Engineer: The target is a replicase from Bacillota, possibly just one domain of it: MGMDIYVGARGSGKTATLIKKSAETGAYILVATKFQAHAVYKQAKEMEYDIPFPLTVSEFFTRDKYFDNSYMKDHGLLIDELRSVLDIAFCGIPIHGATLNLDSLTDIKYLNPDERVSAVDESEQE

The starting binder is a nanobody, numbered sequentially along its chain: QVQLVESGGGLVQAEGSLRLSCLVSGDIFSFQLMGWYRQAPGKQREFVARIYSDGEIDYADSVRGRFTISKDNSKKTLYLQMGSLQPEDTAVYYCRLDSFGLYWGQGTQVTVSS

Predicted structure:
Amino acid sequence: MGMDIYVGARGSGKTATLIKKSAETGAYILVATKFQAHAVYKQAKEMEYDIPFPLTVSEFFTRDKYFDNSYMKDHGLLIDELRSVLDIAFCGIPIHGATLNLDSLTDIKYLNPDERVSAVDESEQE
Amino acid sequence: QVQLVESGGGLVQAEGSLRLSCLVSGDIFSFQLMGWYRQAPGKQREFVARIYSDGEIDYADSVRGRFTISKDNSKKTLYLQMGSLQPEDTAVYYCRLDSFGLYWGQGTQVTVSS
């Protein structure tokens, strides 16, 4: 089973897409901070979706490194703002690059067609 | 393993009051939120009230000012104090816990007669 990757500028609907998928699957959305967790949950409520309350990186790894959590293994995870999550997970160590094996992905989905890199956008939603 | 047991439901006249309890058992290291939902016959389950781990509280508009959610961490119990009850509040009330997994109780019936 591959992983979907959603790519788009701020305000392109990335978080809303994850909220819909979280509601469909029961998967937790993993975010970098508690502020982000509340913002995502508020957005889900406004969209009238029932989702698990999003988890932070800190909560996930502090929960007991050896804990066998069948719910999360059964439902999986969704990651919002991948760069921010990685920054926290690796204690702010700069990450200079990464690779993805396309054969292991279900799809790379570009939100807002033709958008690959955009000017800075101050919008926080959709 | 986590279990939720609701109690305190029953039959009450309009304008009456009830207090629901939800006992949480099992090993719980932390939680993201706890809450109450309800389902009337022939309708979908709807949100009633929730309390976050930091103590912030949300209510559905239909119950705001009439219902009060609270918890007692030492007793591992969530409460819903329901006042000014109306026939429209008739439903099965469910306790929900979000603690690295979603857990629901079996529900307790609340019936409000006119």

Analyst: Every structure and outcome here is computed, so each is a plausible prediction that no measurement has checked.

Engineer: The first design is D54N+F100S. The binder's Asp54, in CDR2, grazes the target's His38. Phe100, in CDR3, rests against Leu55, Glu59, Arg63 and Met72, with a backbone hydrogen bond to Tyr28.

Analyst: It is inferior to the start by the score, and has no reliable pose. Serine probably leaves the ring's space unfilled, though either mutation could be responsible.

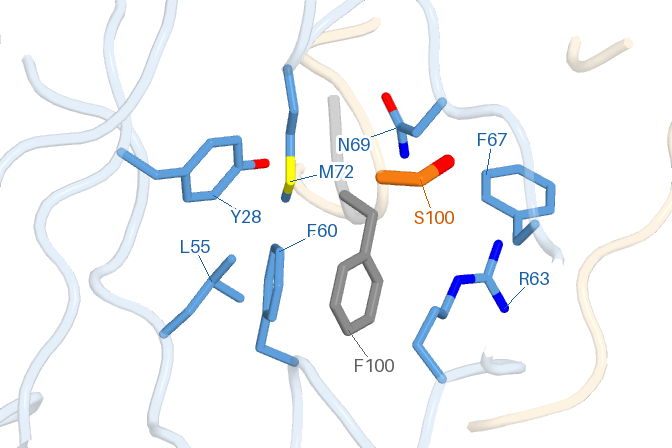
F100S laid onto the earlier pose, with the old side chain gray, the new one orange, and target residues including Tyr28, Leu55 and Met72 blue. Only one of the repeated predictions is pictured each time, with dashes for its possible hydrogen bonds; the text counts only contacts that most of the models share.

Engineer: What about F100N alone, replacing the same ring beside the target's Leu55 and Met72?

Analyst: By the score it is inferior, and its placement is uncertain. A small polar amide is likely a poor substitute for a broad nonpolar surface. The start remains the running best.

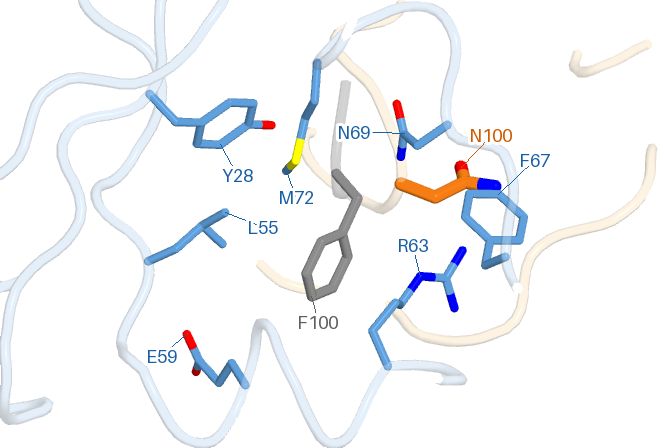
F100N laid onto the earlier pose, near the target's Leu55, Arg63 and Met72.

Engineer: Take D58T+F100Y, which alters that ring and the CDR2 aspartate salt-bridged to the target's Lys45.

Analyst: The pair is inferior by the score, with no dependable pose. Threonine cannot supply the charge, and tyrosine's hydroxyl may be awkward to accommodate, but their effects can't be separated here.

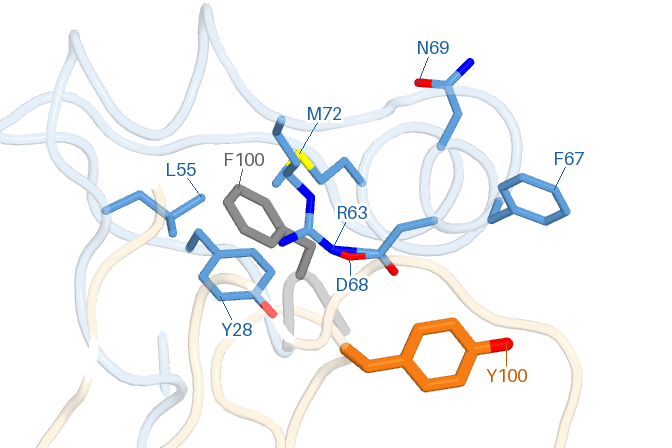
F100Y with the target's Tyr28, Leu55, Arg63 and Met72.

Engineer: In CDR1, Gln32 lies against the target's Phe53 and Leu55. How does Q32H fare?

Analyst: It is superior by the score and becomes the running best. His32 keeps both contacts and adds a hydrogen bond to the target's Glu59. Its flat, polar ring plausibly suits a spot where nonpolar residues meet an acid. Elsewhere, the binder's framework Tyr37 gains a hydrogen bond to Asp50, while its Tyr52 leaves His38 and its Arg96 loses a bond to the Ile51 backbone.

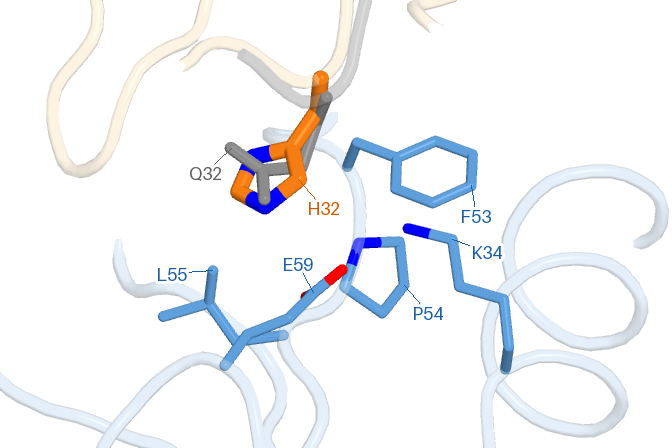
Q32H with the target's Phe53, Leu55 and Glu59.

Engineer: Then comes S53E+L102V. The binder's Ser53, in CDR2, has no stable contact, and Leu102, in CDR3, touches the target's Pro52 and Tyr71.

Analyst: This design is superior by the score, so both mutations join His32 in the running best. Glu53 forms a salt bridge with the target's Lys34, despite sitting near the like-charged Glu59, and Val102 keeps leucine's partners. The new charge pair may explain the gain, though the mutations come together. Arg96 recovers its backbone bond, while His32 and Tyr37 lose their new hydrogen bonds and His32 leaves Leu55.

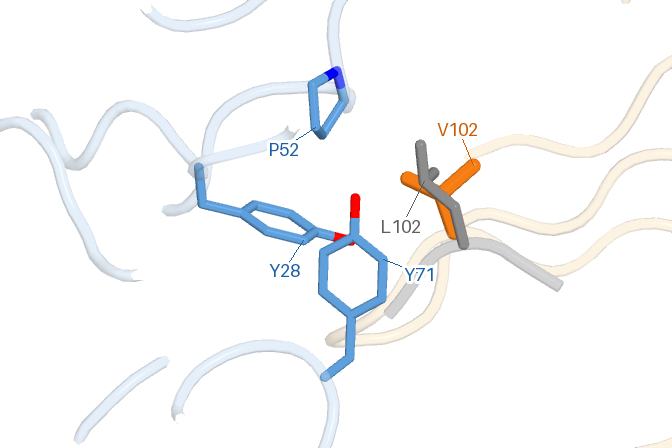
L102V with the target's Tyr28, Pro52 and Tyr71.

Engineer: What does Y52W do? In CDR2, Tyr52 has contacted the target's His38, Tyr41 and Phe53 and hydrogen-bonded to Lys45.

Analyst: The result is far inferior by the score, and no trustworthy pose emerges. Tryptophan's double ring is probably too bulky among those target rings.

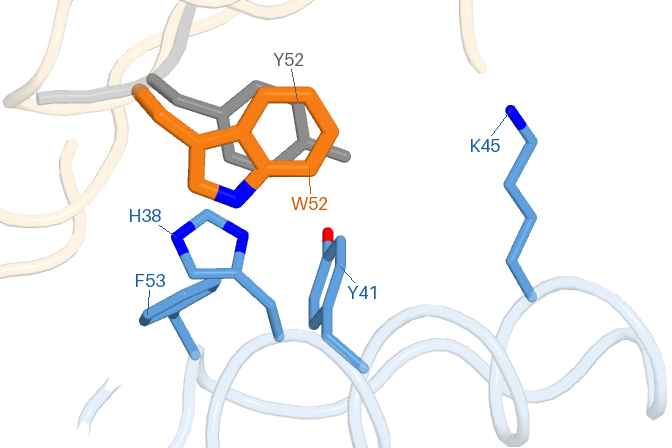
Y52W with the target's His38, Tyr41, Lys45 and Phe53.

Engineer: Consider R50F+G101H. Arg50, in CDR2, leans on and hydrogen-bonds to the target's Tyr41, close to the like-charged Lys45. Gly101, in CDR3, bonds to Tyr28 through its backbone.

Analyst: By the score this is far inferior, and the binder can't be placed with confidence. Phenylalanine cannot make arginine's hydrogen bond, and histidine may crowd or reshape the loop at the glycine. Either could do the damage.

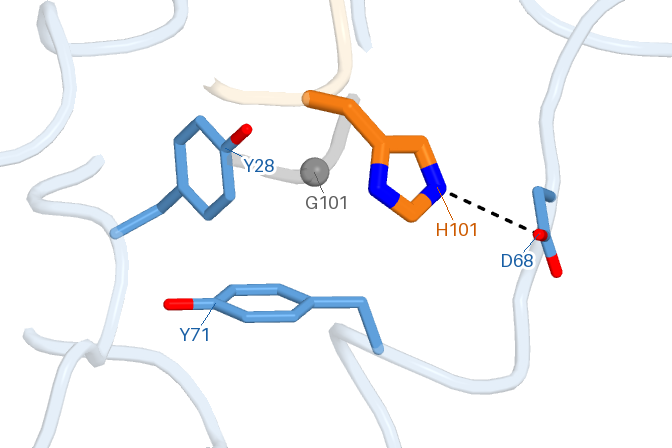
G101H with the target's Tyr28, Asp68 and Tyr71.

Engineer: And R50Q alone, at that arginine between the target's Tyr41 and Lys45?

Analyst: It is inferior to the running best by the score. Gln50 retains both the contact and the hydrogen bond with Tyr41, but the binder's Tyr52 and Asp58 lose their links to Lys45. Removing a like charge brings no net benefit, perhaps because arginine helps position its neighbours.

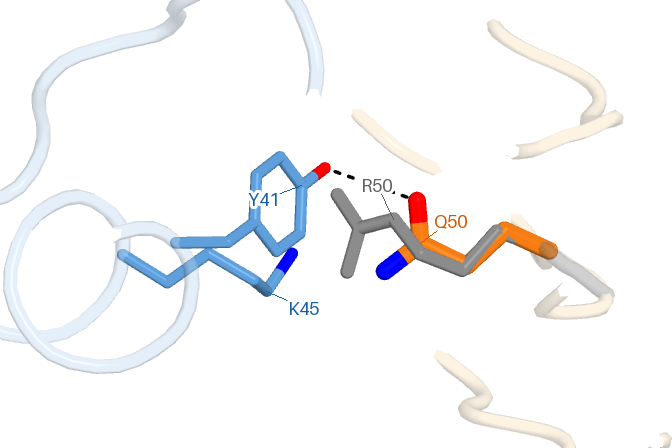
R50Q with the target's Tyr41 and Lys45.

Engineer: How about F100L? The binder's Phe100 now touches the target's Phe67 as well as Leu55, Glu59, Arg63 and Met72.

Analyst: Leucine is far inferior by the score, leaving the pose unresolved. Together with the asparagine result, this suggests that the site needs phenylalanine's size and flat shape, beyond simply being nonpolar.

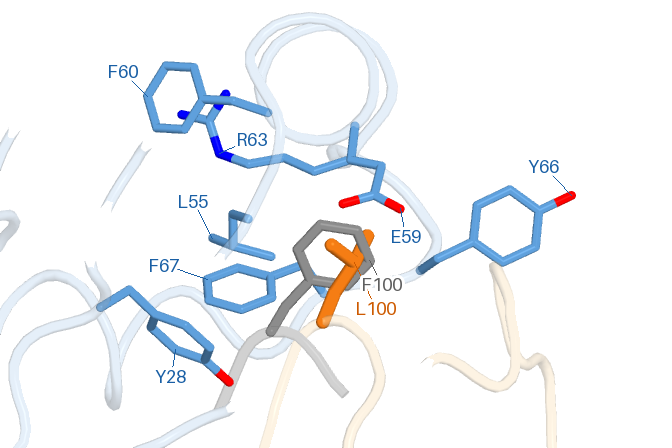
F100L with the target's Leu55, Glu59, Arg63 and Phe67.

Engineer: What happens with D58T by itself, replacing the acid paired with the target's Lys45?

Analyst: That design is far inferior by the score and lacks a credible pose. With only one mutation present, the loss belongs to this position, most likely because neutral threonine cannot form the salt bridge.

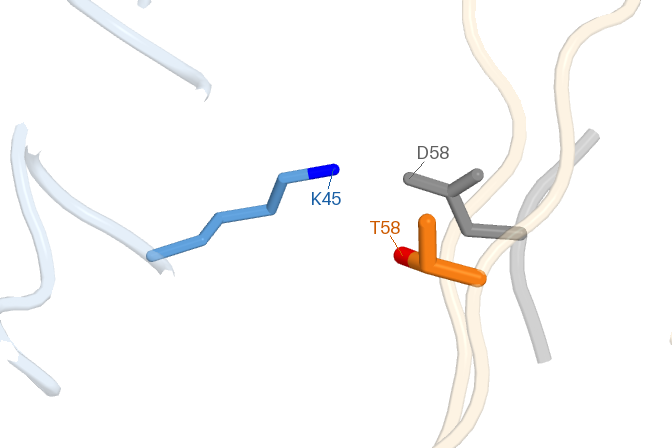
D58T with the target's Lys45.

Engineer: R50N returns to the arginine that lies against and bonds to the target's Tyr41.

Analyst: By the score, it is far inferior. Asn50 still hydrogen-bonds to Tyr41 but no longer lies against it, and the binder's Tyr52 loses its bond to Lys45. New contacts from the binder's Phe47 to Lys45 and its Glu56 to Lys42 don't compensate. Length seems to matter, since asparagine fares worse than the longer glutamine.

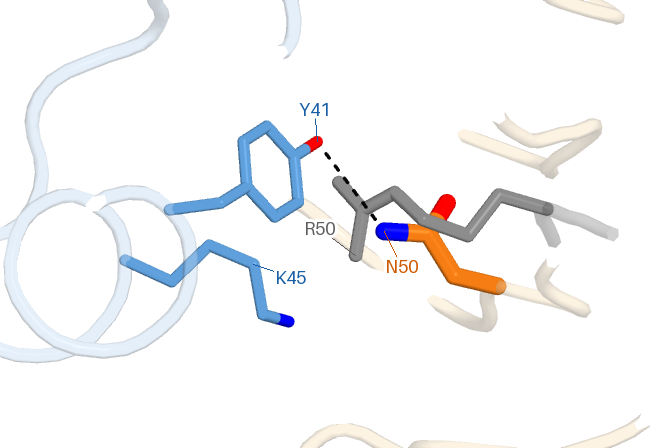
R50N with the target's Tyr41 and Lys45.

Engineer: What of Y52I, removing the binder's ring from among the target's His38, Tyr41, Lys45 and Phe53?

Analyst: It is superior by the score and takes over as the running best. Ile52 touches only Tyr41 and Phe53, giving up the bond to Lys45. The binder's His32 regains its hydrogen bond to Glu59, as does Tyr37 to Asp50, though Asp98 loses some contact with Phe53. A compact nonpolar side chain may let the surfaces settle together, which also fits tryptophan's poor showing.

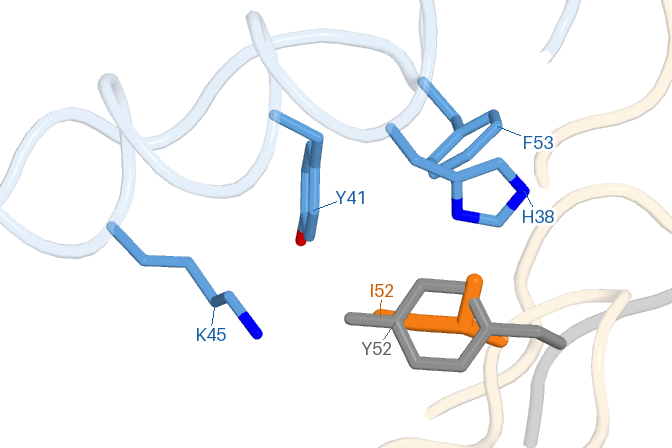
Y52I with the target's His38, Tyr41, Lys45 and Phe53.

Engineer: Next is R50H+D54L. The binder's Arg50 still engages the target's Tyr41, and its Asp54 now rests against His38.

Analyst: The combination is far inferior by the score. His50 keeps both interactions with Tyr41 and touches Lys45, but Leu54 finds no lasting partner. The binder's Ile52 shifts from Tyr41 to His38, Glu53 loses contact with His38, and Glu56 loses a salt bridge to Lys45. CDR2 appears unsettled, possibly by both mutations.

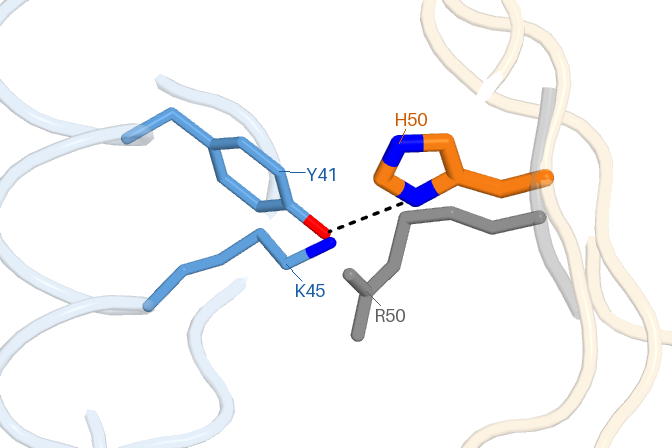
R50H with the target's Tyr41 and Lys45.

Engineer: E53S restores the original serine. The binder's Glu53 currently touches the target's Lys34, His38 and Phe53, with a salt bridge to the lysine and a hydrogen bond to the histidine.

Analyst: Reverting is far inferior by the score. Ser53 only brushes Lys34, and the binder's His32 loses some contact with Glu59. This isolates glutamate's value in the running best: its reach and charge apparently outweigh any repulsion from the target's Glu59.

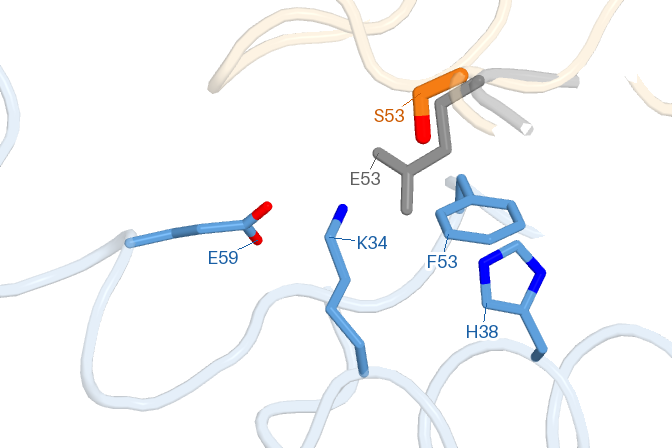
E53S with the target's Lys34, His38, Phe53 and Glu59.

Engineer: In CDR1, Phe29 sits against the target's Asp64 and Phe67. What does F29L give?

Analyst: The two designs are about level by the score, so Phe29 stays. Leu29 keeps Phe67 and trades Asp64 for Arg63. This position seems to accept either nonpolar shape, unlike position 100.

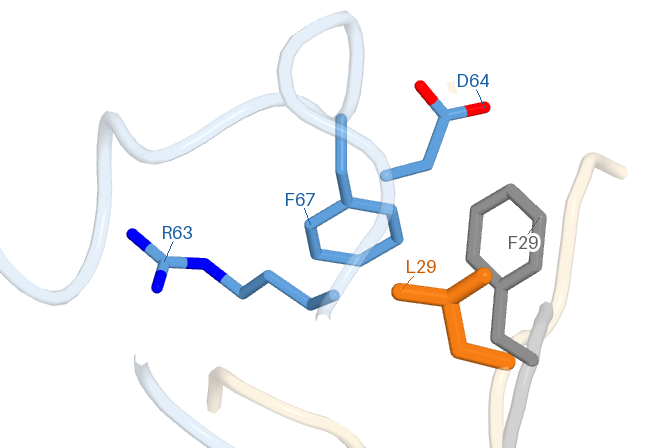
F29L with the target's Arg63, Asp64 and Phe67.

Engineer: Take D27G+G101D. Asp27, in CDR1, only skims the target's Phe67, while Gly101 makes its backbone bond to Tyr28.

Analyst: This one is inferior by the score. Gly27 has just a faint contact with Tyr66. Asp101 keeps the Tyr28 bond, touches Asn69 and Tyr71, and hydrogen-bonds to the backbone of Ser70, Tyr71 and Met72. However, the binder's Phe29, His32 and Glu53 each lose a contact. Those losses, the cost of burying a charge or a looser CDR1 might outweigh the new bonds.

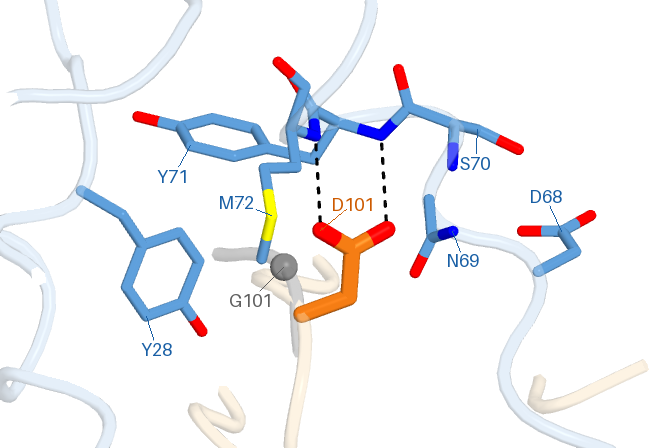
G101D with the target's Tyr28, Asn69, Ser70, Tyr71 and Met72.

Engineer: What about H32P+V102I? The binder's His32 touches the target's Phe53 and bonds to Glu59, and Val102 meets Pro52 and Tyr71.

Analyst: By the score, the pair is far inferior. Pro32 hardly reaches Phe53 and loses Glu59, whereas Ile102 keeps valine's partners. The binder's Tyr37 and Glu53 also lose contacts. Proline is the likelier cause, since it cannot donate a hydrogen bond and constrains the backbone, but it isn't tested alone.

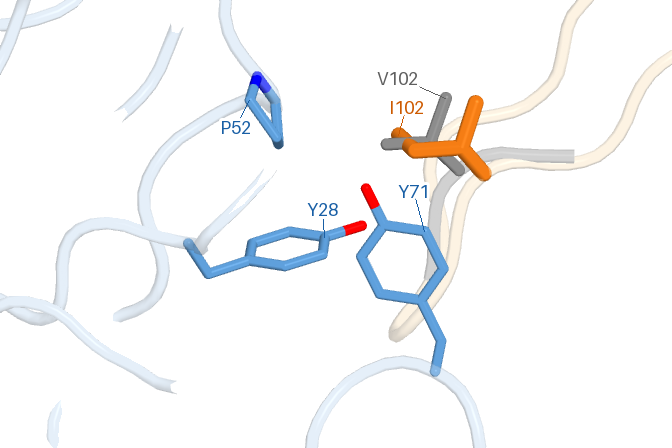
V102I with the target's Tyr28, Pro52 and Tyr71.

Engineer: And S99L+V102I? In CDR3, Ser99 lightly touches the target's Tyr28 and Phe67, and Val102 sits by Pro52 and Tyr71.

Analyst: It is roughly tied by the score, and the running best stands. Ile102 again keeps both partners, which strengthens the suspicion against Pro32. Leu99 and the binder's Ile28 now meet Phe67, and the backbone of its first two residues bonds to Tyr66. Meanwhile Phe29 leaves Asp64 and Phe100 leaves Met72, so gains and losses may cancel.

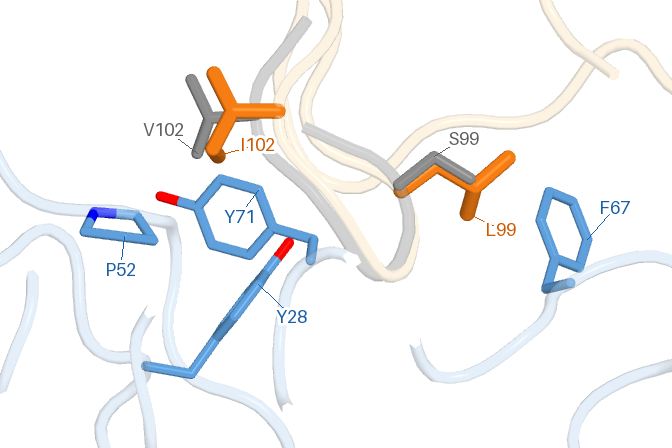
S99L+V102I with the target's Tyr28, Pro52, Phe67 and Tyr71.

Engineer: Which design is best overall?

Analyst: The one carrying Q32H+Y52I+S53E+L102V, which is far superior to the start by the score and has a confidently predicted interface.

Its sequence is: QVQLVESGGGLVQAEGSLRLSCLVSGDIFSFHLMGWYRQAPGKQREFVARIIEDGEIDYADSVRGRFTISKDNSKKTLYLQMGSLQPEDTAVYYCRLDSFGVYWGQGTQVTVSS

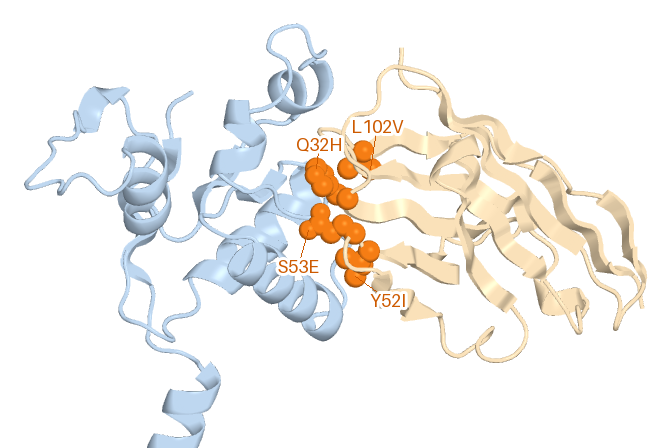
The whole final complex, with the target pale blue, the binder pale orange and the side chains that differ from the start as orange spheres.

Engineer: So what does this target want from a binder?

Analyst: The predictions favor acids facing its helical lysines: Glu53 for Lys34, and Asp58, joined by Glu56, for Lys45. Against the target's Tyr41 they favor the long Arg50 and the compact Ile52, with the binder's Leu33 also covering Tyr41 and Phe53. His32 suits the boundary between the target's Phe53 and Glu59.

In CDR3, they favor Phe100 among the target's Leu55, Arg63, Phe67 and Met72, with the backbone of Phe100 and Gly101 bonded to Tyr28. The binder's Arg96 and Tyr37 hold the target's Asp50. Positions 29 and 102 appear more forgiving among the nonpolar side chains tried.

They argue against replacing Phe100, shortening Arg50, removing the charge at 53 or 58, or putting tryptophan at 52. Proline at 32 and substitutes for Gly101 also look unfavorable, though that evidence comes only from paired mutations.